Client: What chemical problem does this site on the ketosteroid isomerase-like protein from Actinomycetes pose for an antibody?

The target sequence is: MPEAQIVFRAVDAQDLDTMTALFAADGRFIFGNQEPLVGIEAILGGNAAFFATVQGVAHRINRVFTVDATTIAETDVTYTRLDGKEVTLPTVSIWDVDAAGLITSYQVYADLGPVYAA

The starting Fv is: VH: QVQLVQSGAEVKKPGSSVKVSCKASGGTFRKLIIHWVRQAPGQGLEWMGGIFVILGKADYNQRFKGRVTITADESTSTAYMELSSLRSEDTAVYYCARKQIYGPIDDKREYWGQGTLVTVSS VL: DIVMTQTPLSLSVTPGQPASISCRSSQSLLALFFLNWLHWYLQKPGQSPQLLIYFASYRESGVPDRFSGSGSGTDFTLKISRVEAEDVGVYYCMQSAEVPYTFGQGTKLEIK

In silico complex, binder last:
Amino acid sequence: MPEAQIVFRAVDAQDLDTMTALFAADGRFIFGNQEPLVGIEAILGGNAAFFATVQGVAHRINRVFTVDATTIAETDVTYTRLDGKEVTLPTVSIWDVDAAGLITSYQVYADLGPVYAA
Amino acid sequence: QVQLVQSGAEVKKPGSSVKVSCKASGGTFRKLIIHWVRQAPGQGLEWMGGIFVILGKADYNQRFKGRVTITADESTSTAYMELSSLRSEDTAVYYCARKQIYGPIDDKREYWGQGTLVTVSS
Amino acid sequence: DIVMTQTPLSLSVTPGQPASISCRSSQSLLALFFLNWLHWYLQKPGQSPQLLIYFASYRESGVPDRFSGSGSGTDFTLKISRVEAEDVGVYYCMQSAEVPYTFGQGTKLEIK
Repeated sequence: MPEAQIVFRAVDAQDLDTMTALFAADGRFIFGNQEPLVGIEAILGGNAAFFATVQGVAHRINRVFTVDATTIAETDVTYTRLDGKEVTLPTVSIWDVDAAGLITSYQVYADLGPVYAA
Repeated sequence: QVQLVQSGAEVKKPGSSVKVSCKASGGTFRKLIIHWVRQAPGQGLEWMGGIFVILGKADYNQRFKGRVTITADESTSTAYMELSSLRSEDTAVYYCARKQIYGPIDDKREYWGQGTLVTVSS
Repeated sequence: DIVMTQTPLSLSVTPGQPASISCRSSQSLLALFFLNWLHWYLQKPGQSPQLLIYFASYRESGVPDRFSGSGSGTDFTLKISRVEAEDVGVYYCMQSAEVPYTFGQGTKLEIK
């Protein structure tokens, strides 16, 4: 079962090998209201599109809850915009794992509007 | 230091194929998207296709109707563009360009190769 | 395919004066993350193209601040506040909102 610190460290470092290794082969990634990205190829492609729009991200974990095979992580995420300005927003990430401890569903609840505001 | 070095100029006959190489140094090759752009003499720029190295997936401009194949070899940090069934109108300078999607902003800069002149004549 | 139309196709400018190049797309380039997937390139004589502006308004690293981009949707502008001799070349807009990526026809900038 991936610990939240390990998950967010990999995201913040943009460590594609670790990020890929965390997911089951048919894993799902869902960001807000967007259609699910299913499978490793789709997940990497969608994450690449996102990281083309920002310089980077940094998670600060506030609270983590684990219920059965589900982890719920409440974070403050600082986005470094392409213009260099930083925006910190509250985010909730929820993931489920299979019996092998691989992520089968990863969902992000966030409003990124301020990241792209003028 | 980031650098893209392309293979040398080629003279080809109509109906043959050409394979242009683009060796990348600096950055992290598997994080690159490599684009291929050509420029006929006195003309503008035309996008041919591109590849996201980690996915091994290429997208193509369909006006080439399957004549173009784009690949990447991680072991040599080299991307390739092969254009088949060459015609005289394929005479152009062929450029590779790279963008690194992940990592620090300085690694995300877009860099271009020096260009490869391909001349198609009988 | 998205058609990119540049005006003017050539431009002759006295050094120190401003220059403005327009680019219009056949459909909106406002796409993923509410960004405009429109970029500006310069090809200096005898050189490879170089990226100047990405996502309509962000300058690439190392590009002088006399270059600026603006616009949204289908209409975009590249401005040079004071043209210098090294700014000569052909300027292209390019969209990456959908495949195939397409360039404008180019605008040749010359010094008078």

Consultant: The binder has to cover a largely nonpolar helical surface while accommodating the polar groups around it. Target L16, L44, A48, F50, F51 and Y116 offer hydrophobic surface, D17 and E41 are acidic, and loop residues such as Q14 and Q55 offer hydrogen bonds. All structures and outcomes here are computed rather than measured. Numbering runs sequentially along each chain, without an antibody scheme. Each trial is compared with the parent sequence, meaning the best design up to that point.

Client: What does light-chain A31G, in CDR-L1, do?

Consultant: It is predicted to be harmless. Neither alanine nor glycine keeps a steady contact with the target, so the lost methyl group probably has little role at the interface. The parent sequence stays as it is.

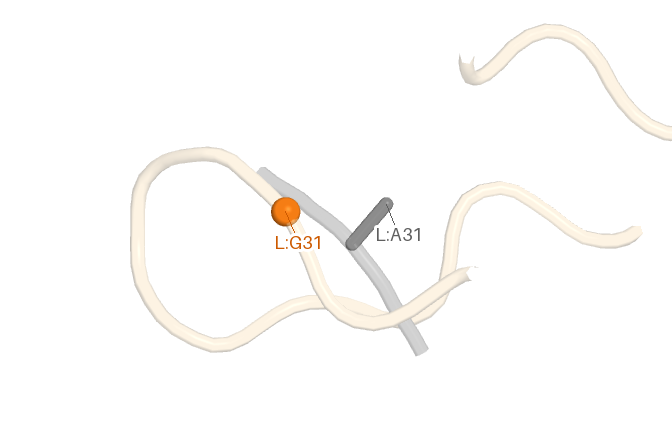
Light-chain A31G has no target residue near enough to draw; close-ups show the old side chain in gray, the new in orange and target residues in blue. Dashes in these pictures mark polar contacts in a single prediction; the text follows the consensus of the predictions, so the two can differ.

Client: And heavy-chain I101G, in CDR-H3?

Consultant: Predicted affinity is about the same, and the edit is not kept. Isoleucine rests against target A48 and F51, whereas glycine only grazes those residues and A52. Heavy-chain K57 gains a salt bridge to target E41, which might offset the lost packing.

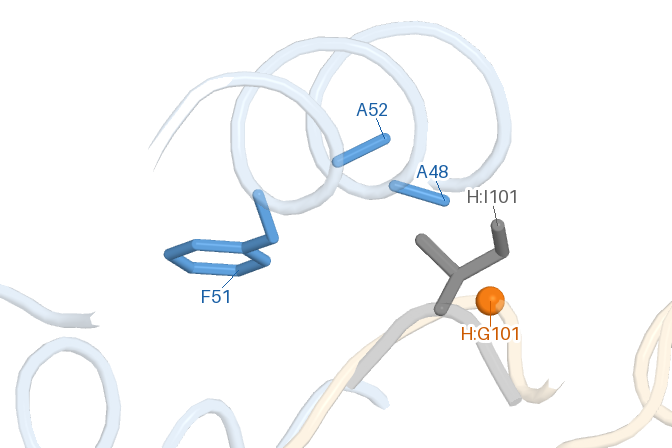
Heavy-chain I101G is shown with target A48, F51 and A52.

Client: How does light-chain L35M, in CDR-L1, fare?

Consultant: It is predicted to be helpful and enters the parent sequence. Both side chains lie against target T53 and Y116, where flexible methionine may fit more comfortably. The salt bridge from heavy-chain K57 to target E41 appears again, but it came without a net gain in the previous trial, so the contacts leave the cause uncertain.

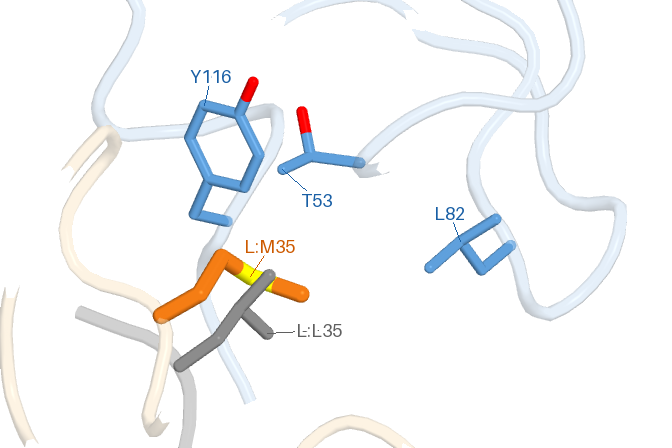
Light-chain L35M is shown with target T53, L82 and Y116.

Client: What about heavy-chain K108R, in CDR-H3?

Consultant: Predicted affinity increases greatly, and the edit is carried forward. In the parent sequence, lysine hydrogen-bonds to the backbone of target F51. Arginine bonds to the backbone of F51, V54 and Q55, and also to target Q14. The charge is unchanged, so the likely advantage is its broad guanidinium group, which donates hydrogen bonds in several directions at once.

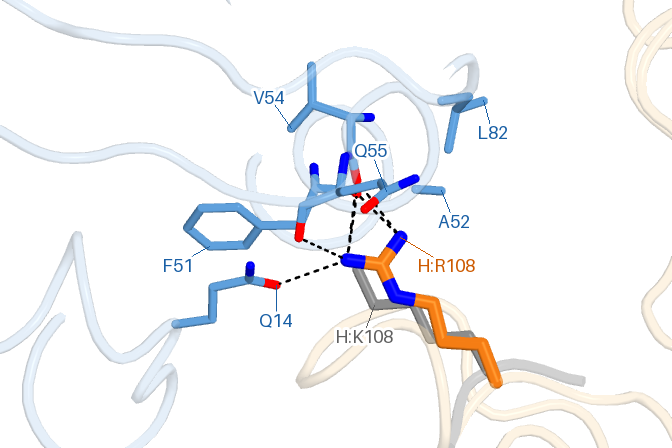
Heavy-chain K108R is shown with target Q14, F51, V54 and Q55.

Client: What happens with light-chain F33W, in CDR-L1?

Consultant: Predicted affinity hardly moves, so phenylalanine stays. It covers target F31, Q34, A49, F50, T53 and Y116. Tryptophan gives up T53 and Y116, but reaches L112 and hydrogen-bonds to the backbone of G46. That looks like an even exchange.

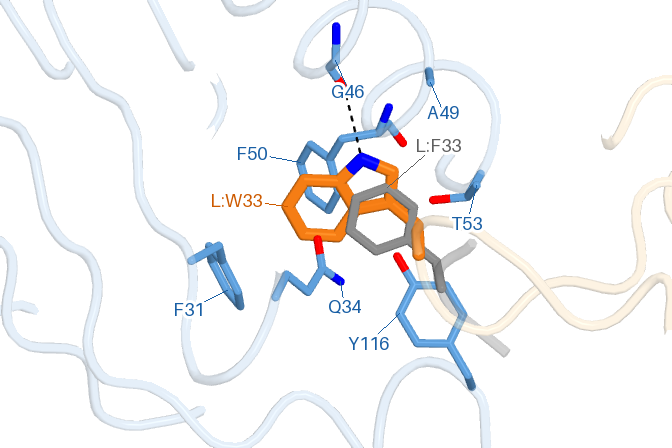
Light-chain F33W is shown with target F31, Q34, G46, A49, F50, T53 and Y116.

Client: And heavy-chain F52R+I101Y, in CDR-H2 and CDR-H3?

Consultant: The pair is predicted to be harmless, and is not adopted. Heavy-chain F52 sits against target A48, while arginine only skims L44, G45 and A48. Tyrosine at 101 shifts its packing from target A48 to A52 and preserves the parent's backbone-to-backbone hydrogen bond with A52, a kind of bond that needs no particular side chain.

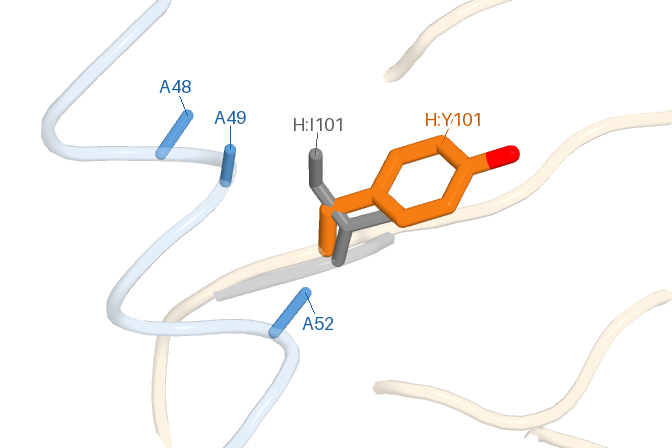
Heavy-chain I101Y is shown with target A48, A49 and A52.

Client: What comes of heavy-chain I54K + light-chain F33P, in CDR-H2 and CDR-L1?

Consultant: Predicted affinity is roughly unchanged, and neither edit is kept. Lysine adds a salt bridge to target D17, which isoleucine simply touches. Proline retains only target A49 and F50 from phenylalanine's broad patch. Gain and loss may cancel, but the binder also docks differently, so neither edit can be judged alone.

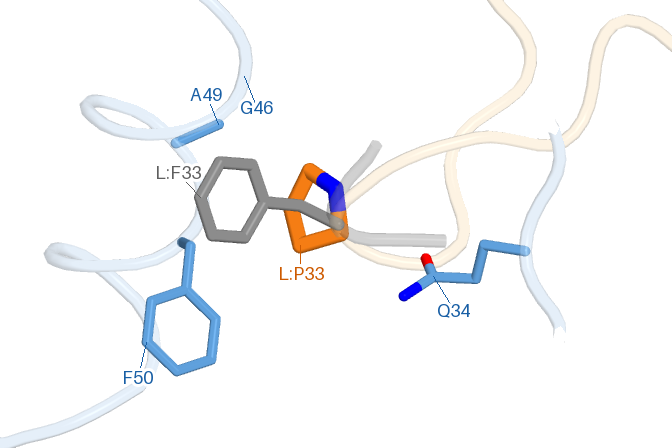
Light-chain F33P is shown with target Q34, G46, A49 and F50, with the old binder overlaid on the new pose.

Client: How about heavy-chain R108Y?

Consultant: It is predicted to destabilize the complex severely, so arginine stays. Of arginine's hydrogen bonds, tyrosine keeps only that to the target Q55 backbone; its hydroxyl presumably cannot replace a charged, branching donor. Nearby, heavy-chain I101 loses its bond to target A52, heavy-chain Y102 leaves target F51, and heavy-chain F52 moves from target A48 to G45.

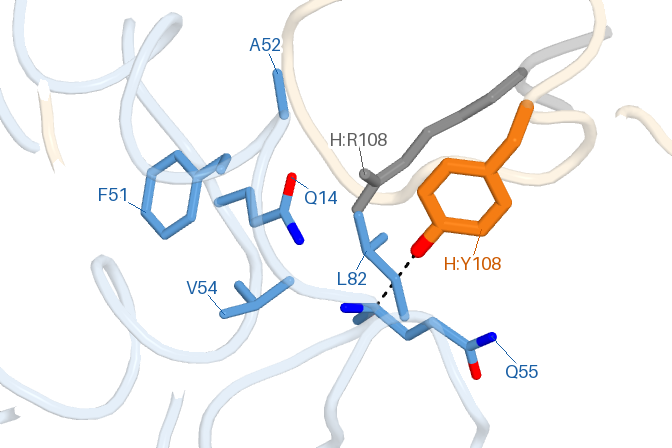
Heavy-chain R108Y is shown with target Q14, F51, V54 and Q55.

Client: What does heavy-chain L55K, in CDR-H2, do?

Consultant: Predicted affinity decreases sharply, and the edit is dropped. Leucine lies against target E41 and L44. Lysine touches I40 and E41 instead, forming no salt bridge despite the neighboring acid. Losing nonpolar contact with L44 may contribute, though the contacts do not explain so large an effect.

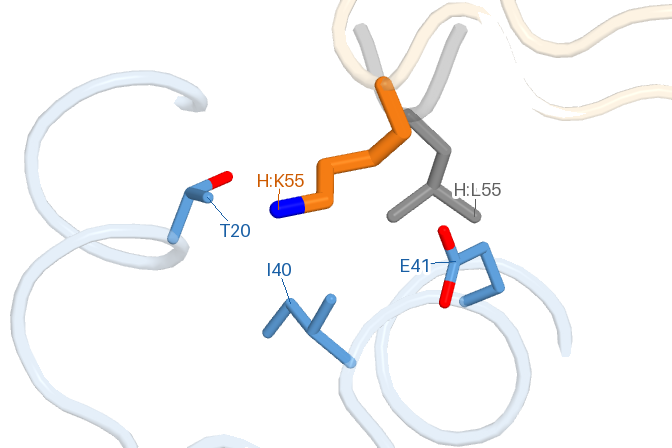
Heavy-chain L55K is shown with target T20, I40 and E41, with the old binder overlaid on the new pose.

Client: And heavy-chain I54F+I101G?

Consultant: This combination is predicted to be harmful and is set aside. Phenylalanine extends beyond target D17 to L16 and L44, but glycine loses the backbone bond to A52 and only brushes A48 and F51. Although heavy-chain Y102 gains contacts, others disappear, including the bond from heavy-chain R108 to target Q14. I101G was neutral in an earlier parent sequence, but that does not establish which edit is responsible here.

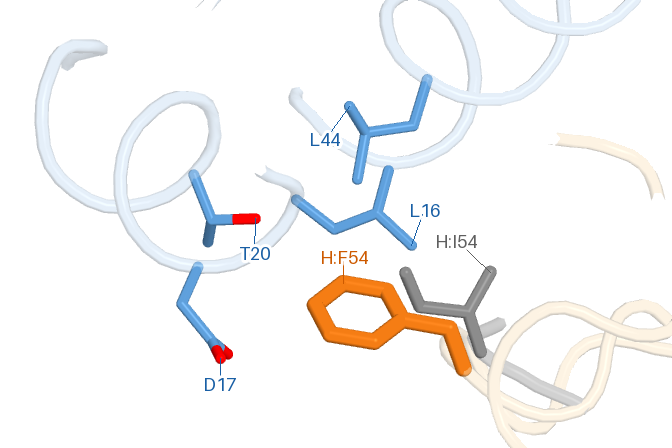
Heavy-chain I54F is shown with target L16, D17, T20 and L44.

Client: How does heavy-chain L55R fare?

Consultant: It is predicted to be harmless, and the parent sequence is unchanged. Arginine makes only glancing contact with leucine's partners, target E41 and L44. Since it is tolerated, neither positive charge nor looser packing alone accounts for the lysine result.

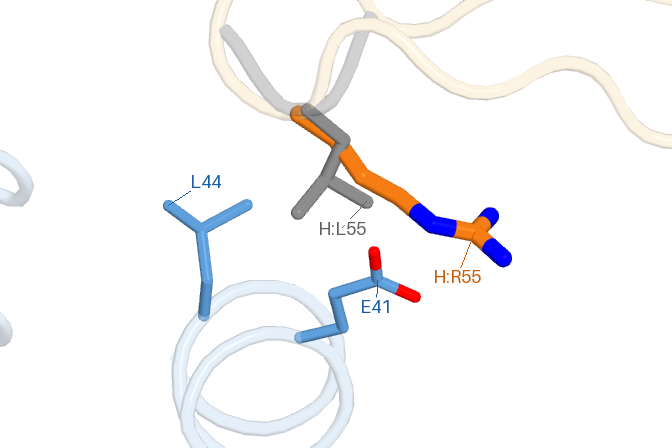
Heavy-chain L55R is shown with target E41 and L44.

Client: What about heavy-chain R108K + light-chain M35F?

Consultant: Predicted affinity decreases greatly, and neither edit is retained. Lysine holds the backbone of target F51 and V54 but misses Q14 and Q55. Phenylalanine adds target L82 to methionine's T53 and Y116, while light-chain F33 loses target F31. The earlier K108R trial suggests that removing arginine accounts for much of the decline; the effect of M35F is not isolated.

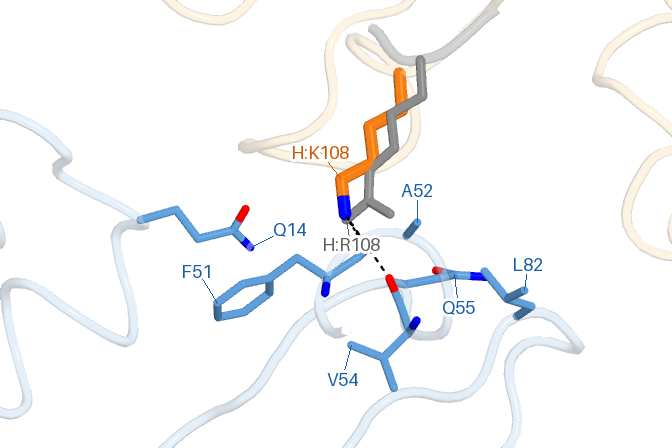
Heavy-chain R108K is shown with target Q14, F51, V54 and Q55.

Client: What happens with heavy-chain Y102F, in CDR-H3?

Consultant: The edit is predicted to destabilize the complex, so tyrosine stays. The ring still meets target L16 and F51 and now touches Q14. However, heavy-chain R108 loses its bond to Q14, and heavy-chain I54 parts from target D17. The hydroxyl may therefore help indirectly, by keeping neighboring groups in position.

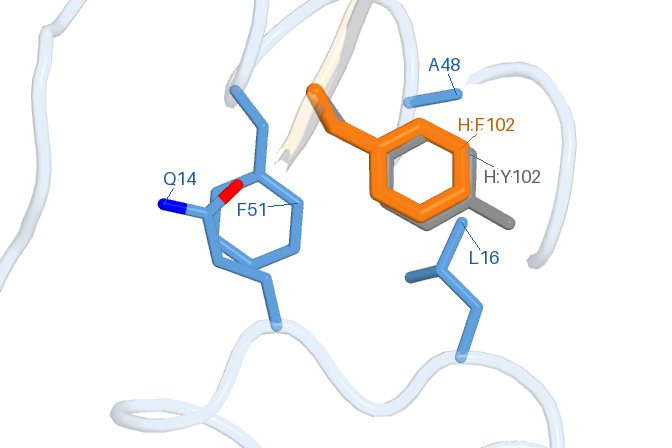
Heavy-chain Y102F is shown with target Q14, L16, A48 and F51.

Client: And heavy-chain I54M?

Consultant: Predicted affinity stays level, and isoleucine remains. Methionine keeps the contact with target D17 and adds L16 and L44. Touching more surface need not help, perhaps because ordering a flexible side chain has its own cost.

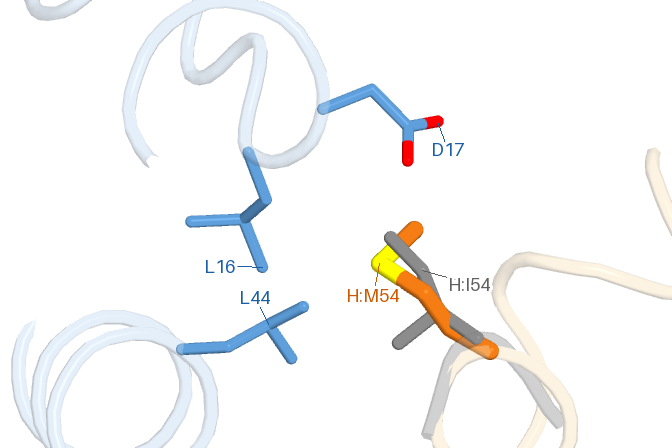
Heavy-chain I54M is shown with target L16, D17 and L44.

Client: What comes of heavy-chain L55I+I101L?

Consultant: Together they are predicted to stabilize the complex, and both are carried forward. Isoleucine at 55 keeps target E41 and L44. Leucine at 101 keeps target A48 and the backbone bond to A52, and now nestles against A52 as well. Both edits move a branch point without changing size, which suggests a better shape match, though neither can take the credit alone.

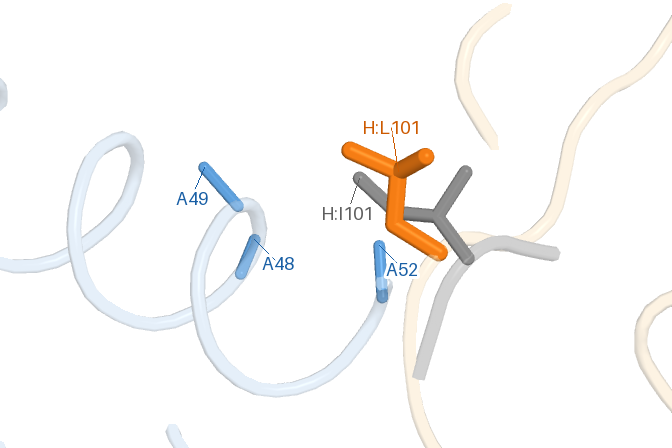
Heavy-chain I101L is shown with target A48, A49 and A52.

Client: Which design is best overall?

Consultant: It carries heavy-chain L55I+I101L+K108R and light-chain L35M. Its predicted affinity is far above that of the start, and its interface is modelled with confidence.

Its sequence is: VH: QVQLVQSGAEVKKPGSSVKVSCKASGGTFRKLIIHWVRQAPGQGLEWMGGIFVIIGKADYNQRFKGRVTITADESTSTAYMELSSLRSEDTAVYYCARKQLYGPIDDRREYWGQGTLVTVSS VL: DIVMTQTPLSLSVTPGQPASISCRSSQSLLALFFMNWLHWYLQKPGQSPQLLIYFASYRESGVPDRFSGSGSGTDFTLKISRVEAEDVGVYYCMQSAEVPYTFGQGTKLEIK

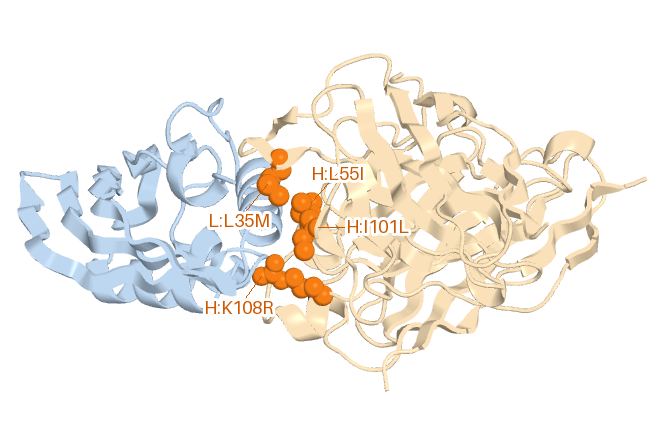
The whole final complex is shown with the target in pale blue, the binder in pale orange and side chains that differ from the start as orange spheres.

Client: So what does this target want from a binder?

Consultant: The predictions most clearly favor arginine at heavy-chain 108, linking target Q14 to the backbone of F51, V54 and Q55. Alongside it, they prefer tyrosine at heavy-chain 102, against target L16 and F51.

They also favor aliphatic side chains on the helices: heavy-chain I55 and L101 as a pair, over target L44, A48 and A52, and light-chain M35 against target T53 and Y116. Light-chain F33 covers the patch around target F50, where tryptophan serves about as well. Heavy-chain R30 and K57 pair with target D17 and E41, though no trial edits them. Light-chain 31 and heavy-chain 52, 54 and 101 tolerate some variation.

The predictions argue against lysine or tyrosine at heavy-chain 108, phenylalanine at heavy-chain 102, lysine at heavy-chain 55, and heavy-chain I54F+I101G. Above all, they favor keeping the arginine's hydrogen bonds intact over adding hydrophobic contact elsewhere.